Designing a nanobody against the molybdopterin synthase sulfur carrier subunit

The target is the molybdopterin synthase sulfur carrier subunit from Gammaproteobacteria: MIQVNYFARYRELLGSEQETLQWEPALASLRDLRERLVSRGELWAQTLGQANLMCARNQALCTLDEPLCDGDDIAFFPPVTGG

The starting nanobody, numbered sequentially along its chain, is: EVQLVESGGGLVQPGGSLRLSCAASGAITSTTPMAWYRQAPGKGRELVAGISSDGSTAYADSVKGRFTISRDNAKNTLYLQMNSLRPEDTAVYYCAAGLRGLSVSYVLDPDYMANWGQGTLVTVSS

In silico complex, binder last:
């Protein structure tokens, strides 16, 4: 299981602060996870498809190239103050 | 796992002082941005003070000159020294931690805090 958290504007737009997903081998990186979420529909694509999206793995800032493992705690959020 | 445990709250007369402590454990490090928030009855949580990895601090205007945020990296503990307390300072005070690597700007918005303590009540009353 993977826990995914949405902060700030992403939480508001998606109407969810947290969800749990089944990990599988196809979800090998945070990029793969983001693409899975983006594929859900237009709202998800417009929210999580932004180039300035920030992410964290197990409470530390990282990039979308970070490996994703079963049991990970992931966060997606926009930059504060447009940064 | 991250845990934040506040202590030091209590009843104090106007003009008095209290020092709050927040013992941090788990993944919290000297680079983790941290803050104190407070919530008075019937109100939302508001920033009191924040501190980043480089020692940069931010304070709510209502507490500037009276409250001091600091941390002891050796003890992994966040402090809030509260002086010249007023009845308006009555609230539950929460310790919060952001994500490691984020600047102090991220502790100014509670929607970016990843971990929260359970709170410690401060009552300022005669």
């Amino acid at each position: 299981m993977i826990q995914v958290n949405y902060f700030a504007r992403y939480r508001e737009l998606l109407g969810s602060e947290q969800e749990t997903l089944q990990w599988e081998p196809a979800l090998a990186s945070l990029r793969d996870l983001r693409e899975r979420l983006v594929s859900r529909g237009e709202l998800w694509a417009q929210t999580l498809g932004q180039a300035n999206l920030m992410c964290a793995r197990n409470q530390a800032l990282c990039t979308l190239d970070e490996p994703l493992c079963d049991g990970d705690d992931i966060a997606f959020f926009p930059p504060v103050t447009g940064g | 796992e991250v845990q934040l445990v506040e202590s030091g709250g209590g009843l104090v007369q106007p003009g008095g002082s209290l020092r709050l402590s927040c013992a941090a454990s788990g993944a919290i490090t000297s680079t983790t941005p941290m803050a104190w928030y407070r919530q008075a009855p019937g109100k939302g949580r508001e920033l009191v003070a924040g501190i980043s990895s480089d020692g940069s601090t931010a304070y709510a205007d209502s507490v500037k000159g009276r409250f001091t945020i600091s941390r002891d990296n050796a003890k992994n503990t966040l402090y809030l020294q509260m002086n010249s307390l007023r009845p308006e300072d009555t609230a539950v005070y929460y310790c919060a931690a952001g994500l490691r690597g984020l600047s102090v700007s991220y502790v100014l918005d509670p929607d970016y805090m990843a971990n929260w303590g359970q709170g410690t009540l401060v009552t300022v009353s005669s």

Every structure and outcome here comes from a computed prediction, and none from a binding measurement.

What does D111→V do to the nanobody? Its D111 rests against the target's A8 and forms a salt bridge with the target's R11, close to the like charge of E12. The mutant is expected to be a weaker binder, so the start remains the running best. It has no reliable modelled pose, but a branched, hydrophobic side chain may be a poor neighbor for these charged residues.

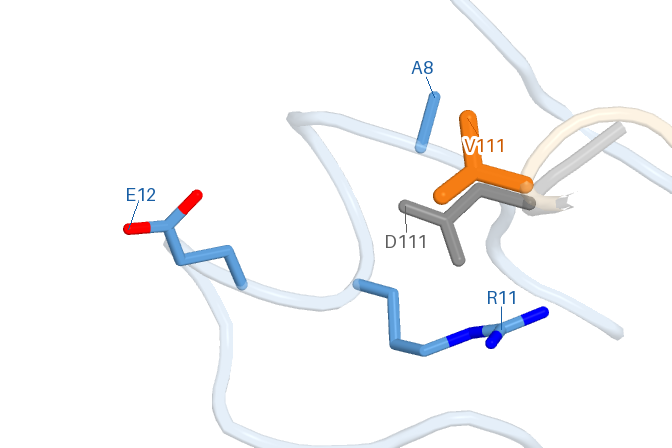
D111→V, with the old side chain in gray, the new one in orange and the target's A8, R11 and E12 in blue. Only one of the repeated predictions is pictured each time, with dashes for its possible hydrogen bonds; the description keeps to bonds found in a majority of the models.

How does R100→F fare? The binder's R100 lies against the target's A60 and makes backbone-to-backbone hydrogen bonds with Q59 and L61. The prediction is a much weaker binder, and arginine stays. The new contacts are uncertain. Phenylalanine has the same backbone groups to offer, so perhaps its rigid ring keeps the two chains from lining up.

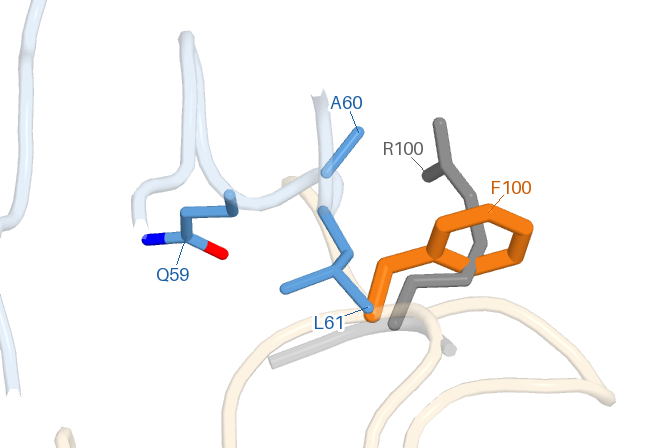
R100→F beside the target's Q59, A60 and L61.

What happens with Y106→G? The binder's tyrosine covers the target's M54, F77, P79 and V80, and hydrogen bonds to the backbone of V80. This mutant is expected to bind far more weakly and is dropped. It cannot be placed on the target with confidence, plausibly because glycine leaves that hydrophobic patch bare and loosens the nanobody's third binding loop, CDR3.

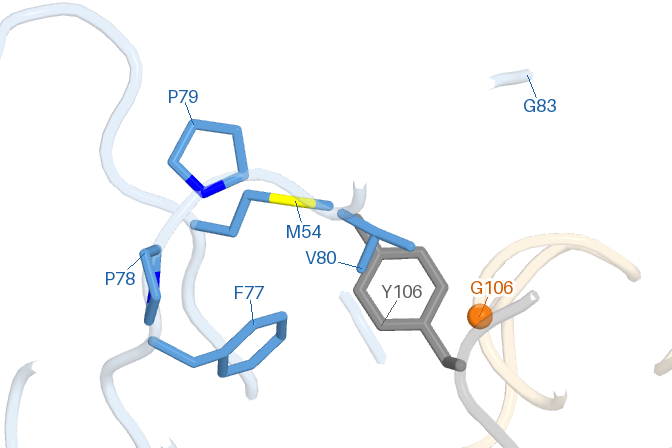
Y106→G with target residues including M54, F77, P79 and V80.

What about R100→A together with N115→Y? The binder's R100 runs along the target's Q59, A60 and L61, while N115 hydrogen bonds to Q59. The pair is expected to make a weaker binder, and neither replacement is kept. Both positions touch the same target loop, but with no trustworthy pose and two changes at once, this mutant cannot tell us which matters.

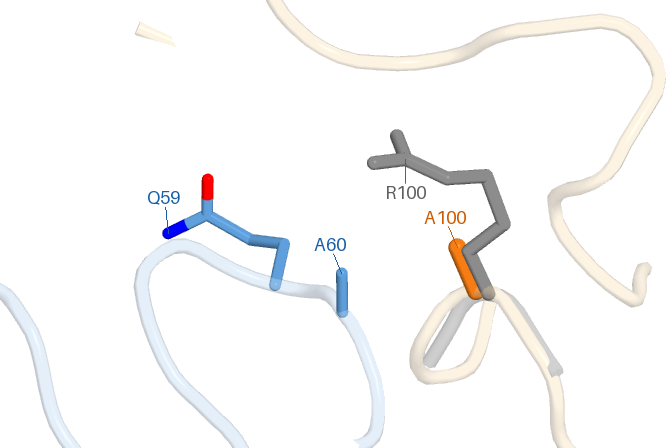
R100→A beside the target's Q59 and A60.

How do R100→I and D111→L work as a pair? The binder's arginine pairs its backbone with the target's Q59 and L61, and the aspartate meets the target's A8 and R11. A weaker binder is expected, so the running best is unchanged. The new arrangement is unresolved. Leucine may share valine's difficulty at 111, or the branched isoleucine may hinder backbone pairing at 100.

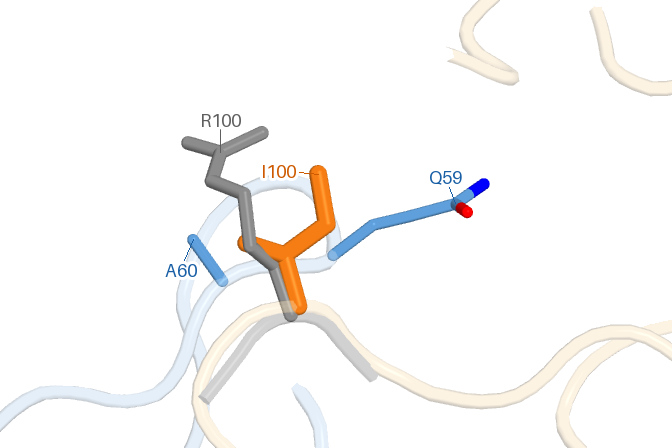
R100→I next to the target's Q59 and A60.

What does N115→Y do by itself? The binder's asparagine offers a hydrogen bond to the target's Q59. With tyrosine there, the nanobody is expected to be a weaker binder, and N115 stays. No dependable pose emerges, though a small amide probably suits Q59 better than a large ring does. This replacement could be enough to explain the earlier result with R100→A.

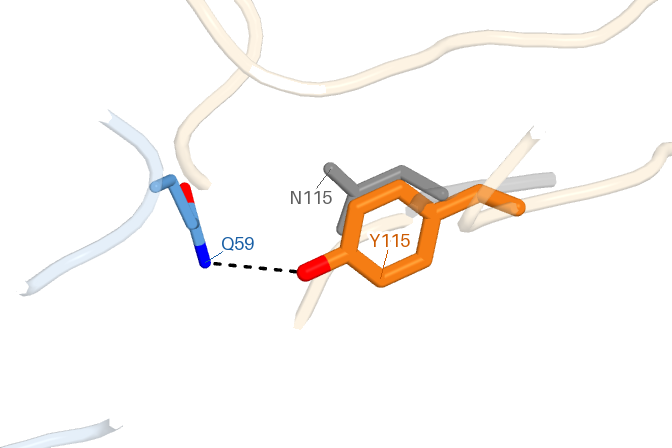
N115→Y beside the target's Q59.

What comes of combining G101→S with Y106→R? The binder's G101 only grazes the target's L61, whereas Y106 lies across M54, F77, P79 and V80. The combination is expected to be a far weaker binder and is set aside. Its contacts cannot be read reliably. A charged arginine may be ill suited to the hydrophobic patch, and serine may restrict a bend that glycine allows, but the effects are not separated.

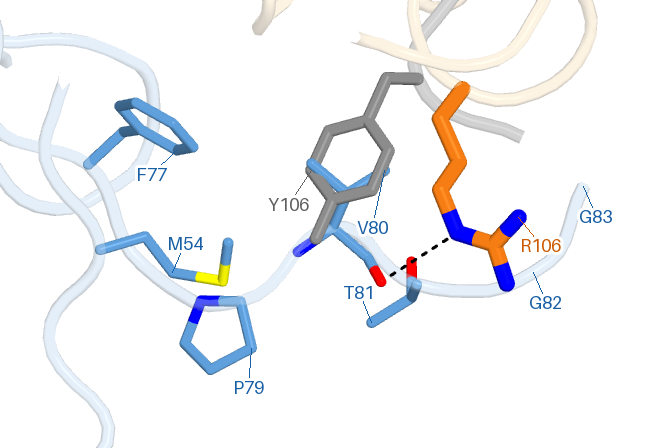
Y106→R with target residues including M54, F77, P79 and V80.

How does Y106→V compare with the running best? It replaces the ring that meets the target's M54, F77, P79 and V80, along with its hydrogen bond to V80. Weaker binding is predicted, though the loss is smaller than with glycine, and tyrosine is retained. The pose is uncertain, but valine may preserve some hydrophobic contact while being too short to span the patch.

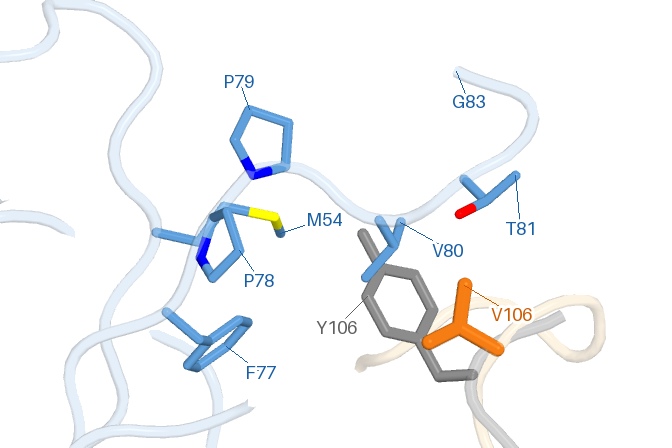
Y106→V with target residues including M54, F77, P79 and V80.

What if A27→R accompanies N115→Y? The binder's A27, in CDR1, has no consistent contact with the target, and N115 hydrogen bonds to the target's Q59. This mutant is expected to be a weaker binder, so both replacements are left behind. It has no well-defined pose. The outcome resembles that of N115→Y alone, with no sign that arginine at 27 compensates.

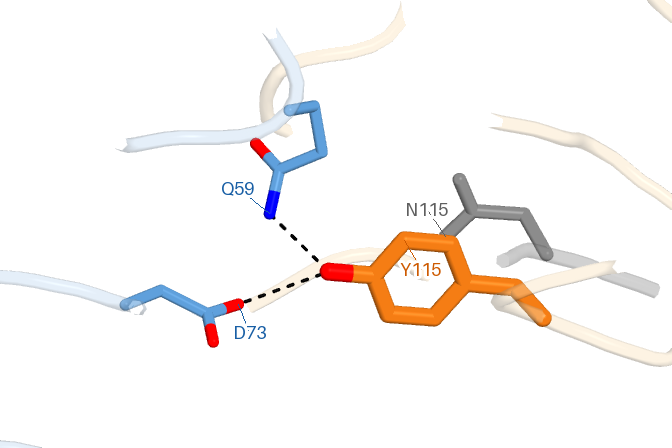
N115→Y with the target's Q59 and D73.

What does L99→F change? The binder's leucine sits against the target's F7, A56, Q59 and F77. The mutant is expected to be a stronger binder, and it becomes the running best. F99 keeps those neighbors and also reaches the target's A75. The target's strands present small alanines alongside aromatic rings here, and a larger, flat side chain probably fills the space over the alanines more completely.

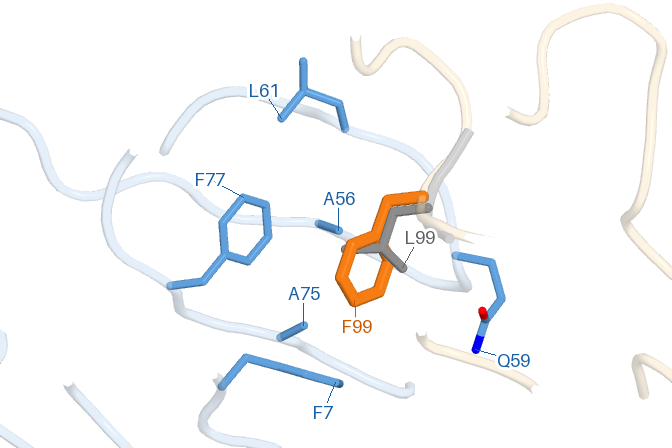
L99→F among the target's F7, A56, Q59, L61, A75 and F77.

With F99 in place, what does R100→A do alone? The binder's arginine touches the target's A60 and shares backbone hydrogen bonds with Q59 and L61. The mutant is expected to bind about as well as the running best, which keeps R100. Alanine makes the same contacts, suggesting that this position works mainly through its backbone. The earlier trouble with phenylalanine therefore seems more a matter of shape than of lost charge.

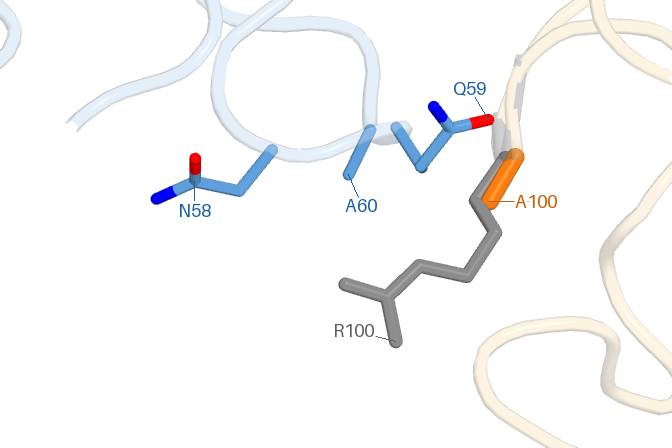
R100→A beside the target's N58, Q59 and A60.

What is the effect of F99→G? The binder's ring contacts the target's F7, A56, Q59, A75 and F77. A far weaker binder is expected, and F99 stays. The prediction settles on no convincing pose. Removing the side chain probably leaves a gap over the target's strands, and it may also make the neighboring backbone at 100 less orderly.

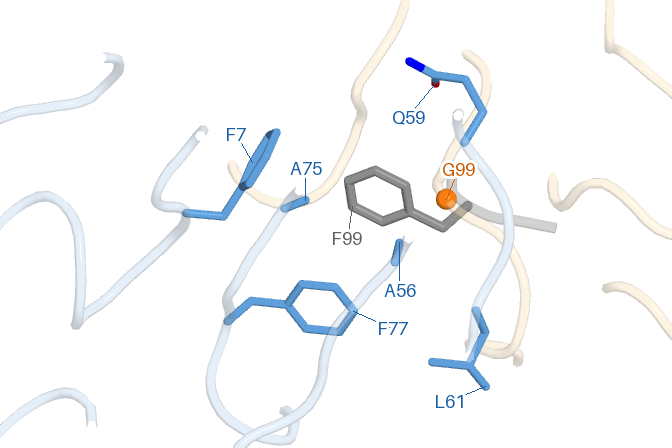
F99→G laid onto the earlier design's pose, with target residues including F7, A56, A75 and F77.

And what of F99→S? It exchanges the same ring, seated among the target's F7, A56, Q59, A75 and F77, for a small polar group. This mutant too is expected to be a much weaker binder and is discarded. Its placement is unclear, but serine can cover little of this surface, and its hydroxyl would likely find few partners among alanines and phenylalanines.

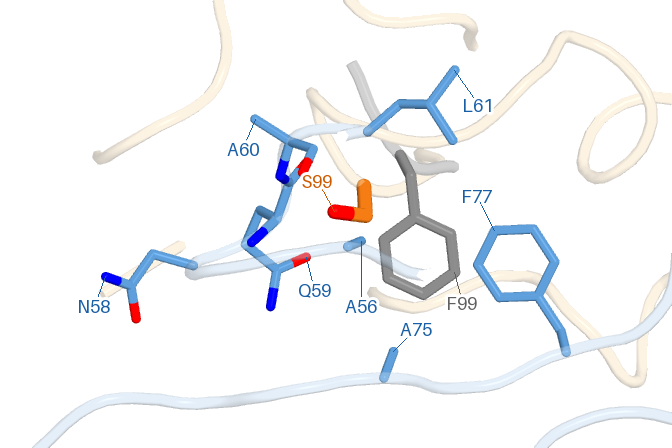
F99→S laid onto the earlier design's pose, with target residues including A56, Q59, A75 and F77.

How does the nanobody respond to G101→N with A114→V? Its G101 brushes the target's L61, and A114 makes only glancing contact with the target's F7 and Q59. Binding is predicted to be far weaker, so neither is carried forward. There is no secure pose to explain why. Asparagine might distort the loop, or valine might fit awkwardly, and the original light contacts do not decide between them.

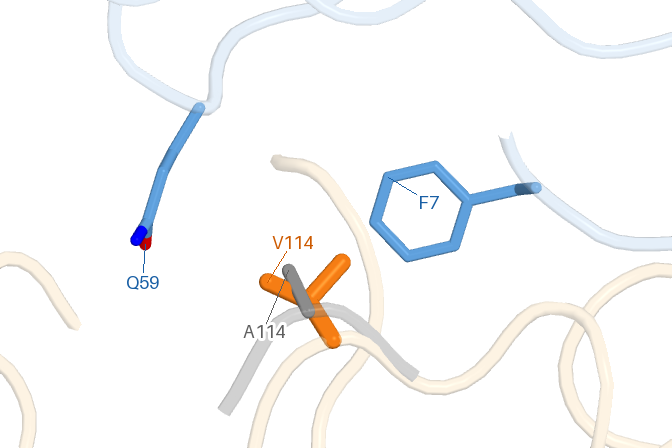
A114→V beside the target's F7 and Q59.

Where does F99→V land? The binder's phenylalanine spans the target's F7, A56, Q59, A75 and F77. With valine, the design is expected to be a much weaker binder, and the running best holds. Although the new contacts are unknown, the series suggests that hydrophobicity needs reach here: phenylalanine leads, leucine follows, and the shorter side chains fare poorly.

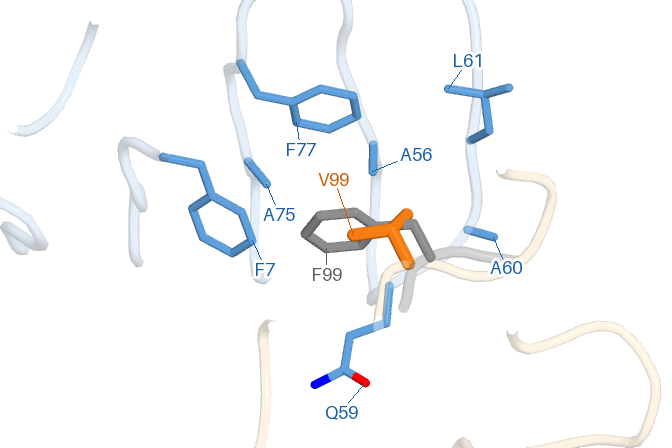
F99→V with target residues including F7, A56, A75 and F77.

What does Y106→W bring? In the running best, the tyrosine rests on the target's M54, F77, P79 and V80. The expectation is a weaker binder, so Y106 remains. Tryptophan cannot be positioned with any certainty. It is aromatic too, but its wider ring system may fit poorly on a patch that seems to prefer tyrosine's size and shape.

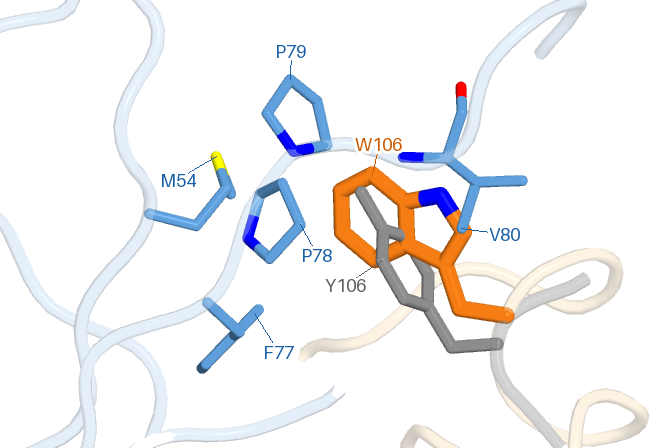
Y106→W with the target's M54, F77, P78, P79 and V80.

What follows from A114→W? The binder's alanine only just reaches the target's F7 and Q59. This mutant is expected to be a far stronger binder and takes over as the running best. W114 presses against both residues, and the binder's R100 gains a hydrogen bond to the backbone of the target's N58. The broad indole probably buries surface that alanine leaves open and, since F99 also touches F7 and Q59, extends an existing area of contact.

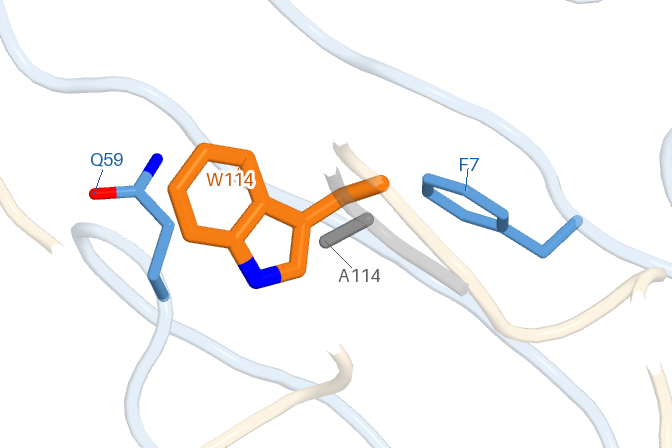
A114→W beside the target's F7 and Q59.

How does G101→I play out? The binder's glycine makes only faint contact with the target's L61. The mutant is expected to bind much more weakly, and glycine is kept. No firm pose is found, and so slight a contact does not explain so large a loss. Every mutant that replaces G101 fares badly, though only this one isolates it, which suggests the loop needs glycine's flexibility or has no room for a side chain.

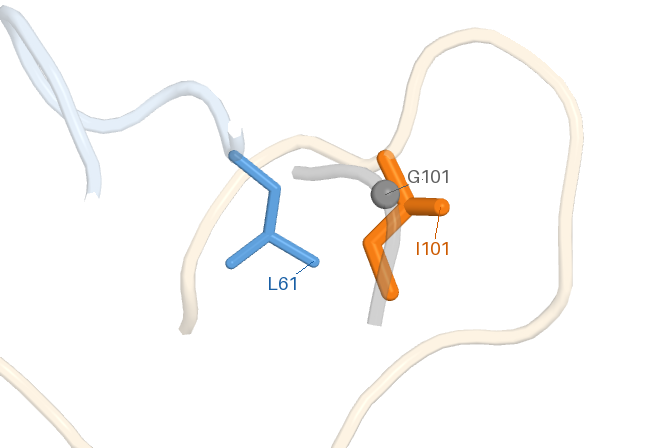
G101→I next to the target's L61.

What do S105→E and D111→S do together? The binder's S105 skims the target's V80, while D111 touches the target's A8, pairs with R11 and sits near E12. The result is expected to be a stronger binder, and both replacements enter the running best. E105 now lies against V80. S111 loses the salt bridge but still touches A8 and gains a backbone-to-backbone hydrogen bond with it. Better packing, that bond or relief of repulsion from E12 could each contribute, so neither replacement can take the credit alone.

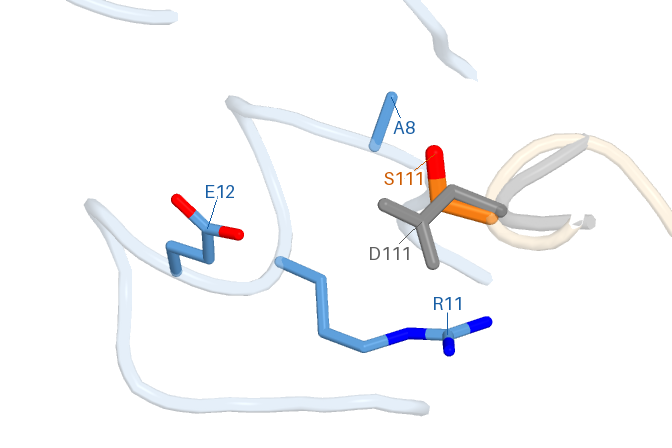
D111→S with the target's A8, R11 and E12.

The best design overall carries L99→F, S105→E, D111→S and A114→W. It has a confidently modelled interface and is expected to be a far stronger binder than the start. Its sequence is: EVQLVESGGGLVQPGGSLRLSCAASGAITSTTPMAWYRQAPGKGRELVAGISSDGSTAYADSVKGRFTISRDNAKNTLYLQMNSLRPEDTAVYYCAAGFRGLSVEYVLDPSYMWNWGQGTLVTVSS

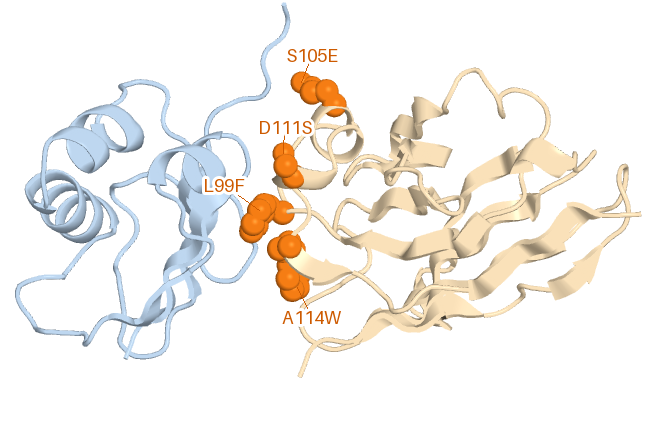
The whole final complex, with the target in pale blue, the binder in pale orange and the side chains that differ from the start as orange spheres.

The predictions favor a CDR3 that lays aromatic side chains over the target's hydrophobic surface. Phenylalanine at 99 covers the target's F7, A56, A75 and F77, and tryptophan at 114 joins it at F7 and Q59. Tyrosine at 106 suits the target's M54, P79 and V80. The binder's L102 and Y112, never varied here, both contact the target's F77, and Y112 also hydrogen bonds to the backbone of P78 and P79.

Around those rings, the predictions favor backbone pairing and modest polar groups. Binder position 100 pairs with the target's Q59 and L61 as either arginine or alanine. Glycine is preferred at 101, asparagine at 115, and serine at 111 in company with glutamate at 105. They disfavor small side chains at 99, phenylalanine at 100, replacing the glycine at 101, shrinking or enlarging the tyrosine at 106, valine and perhaps other hydrophobic residues at 111, and tyrosine at 115.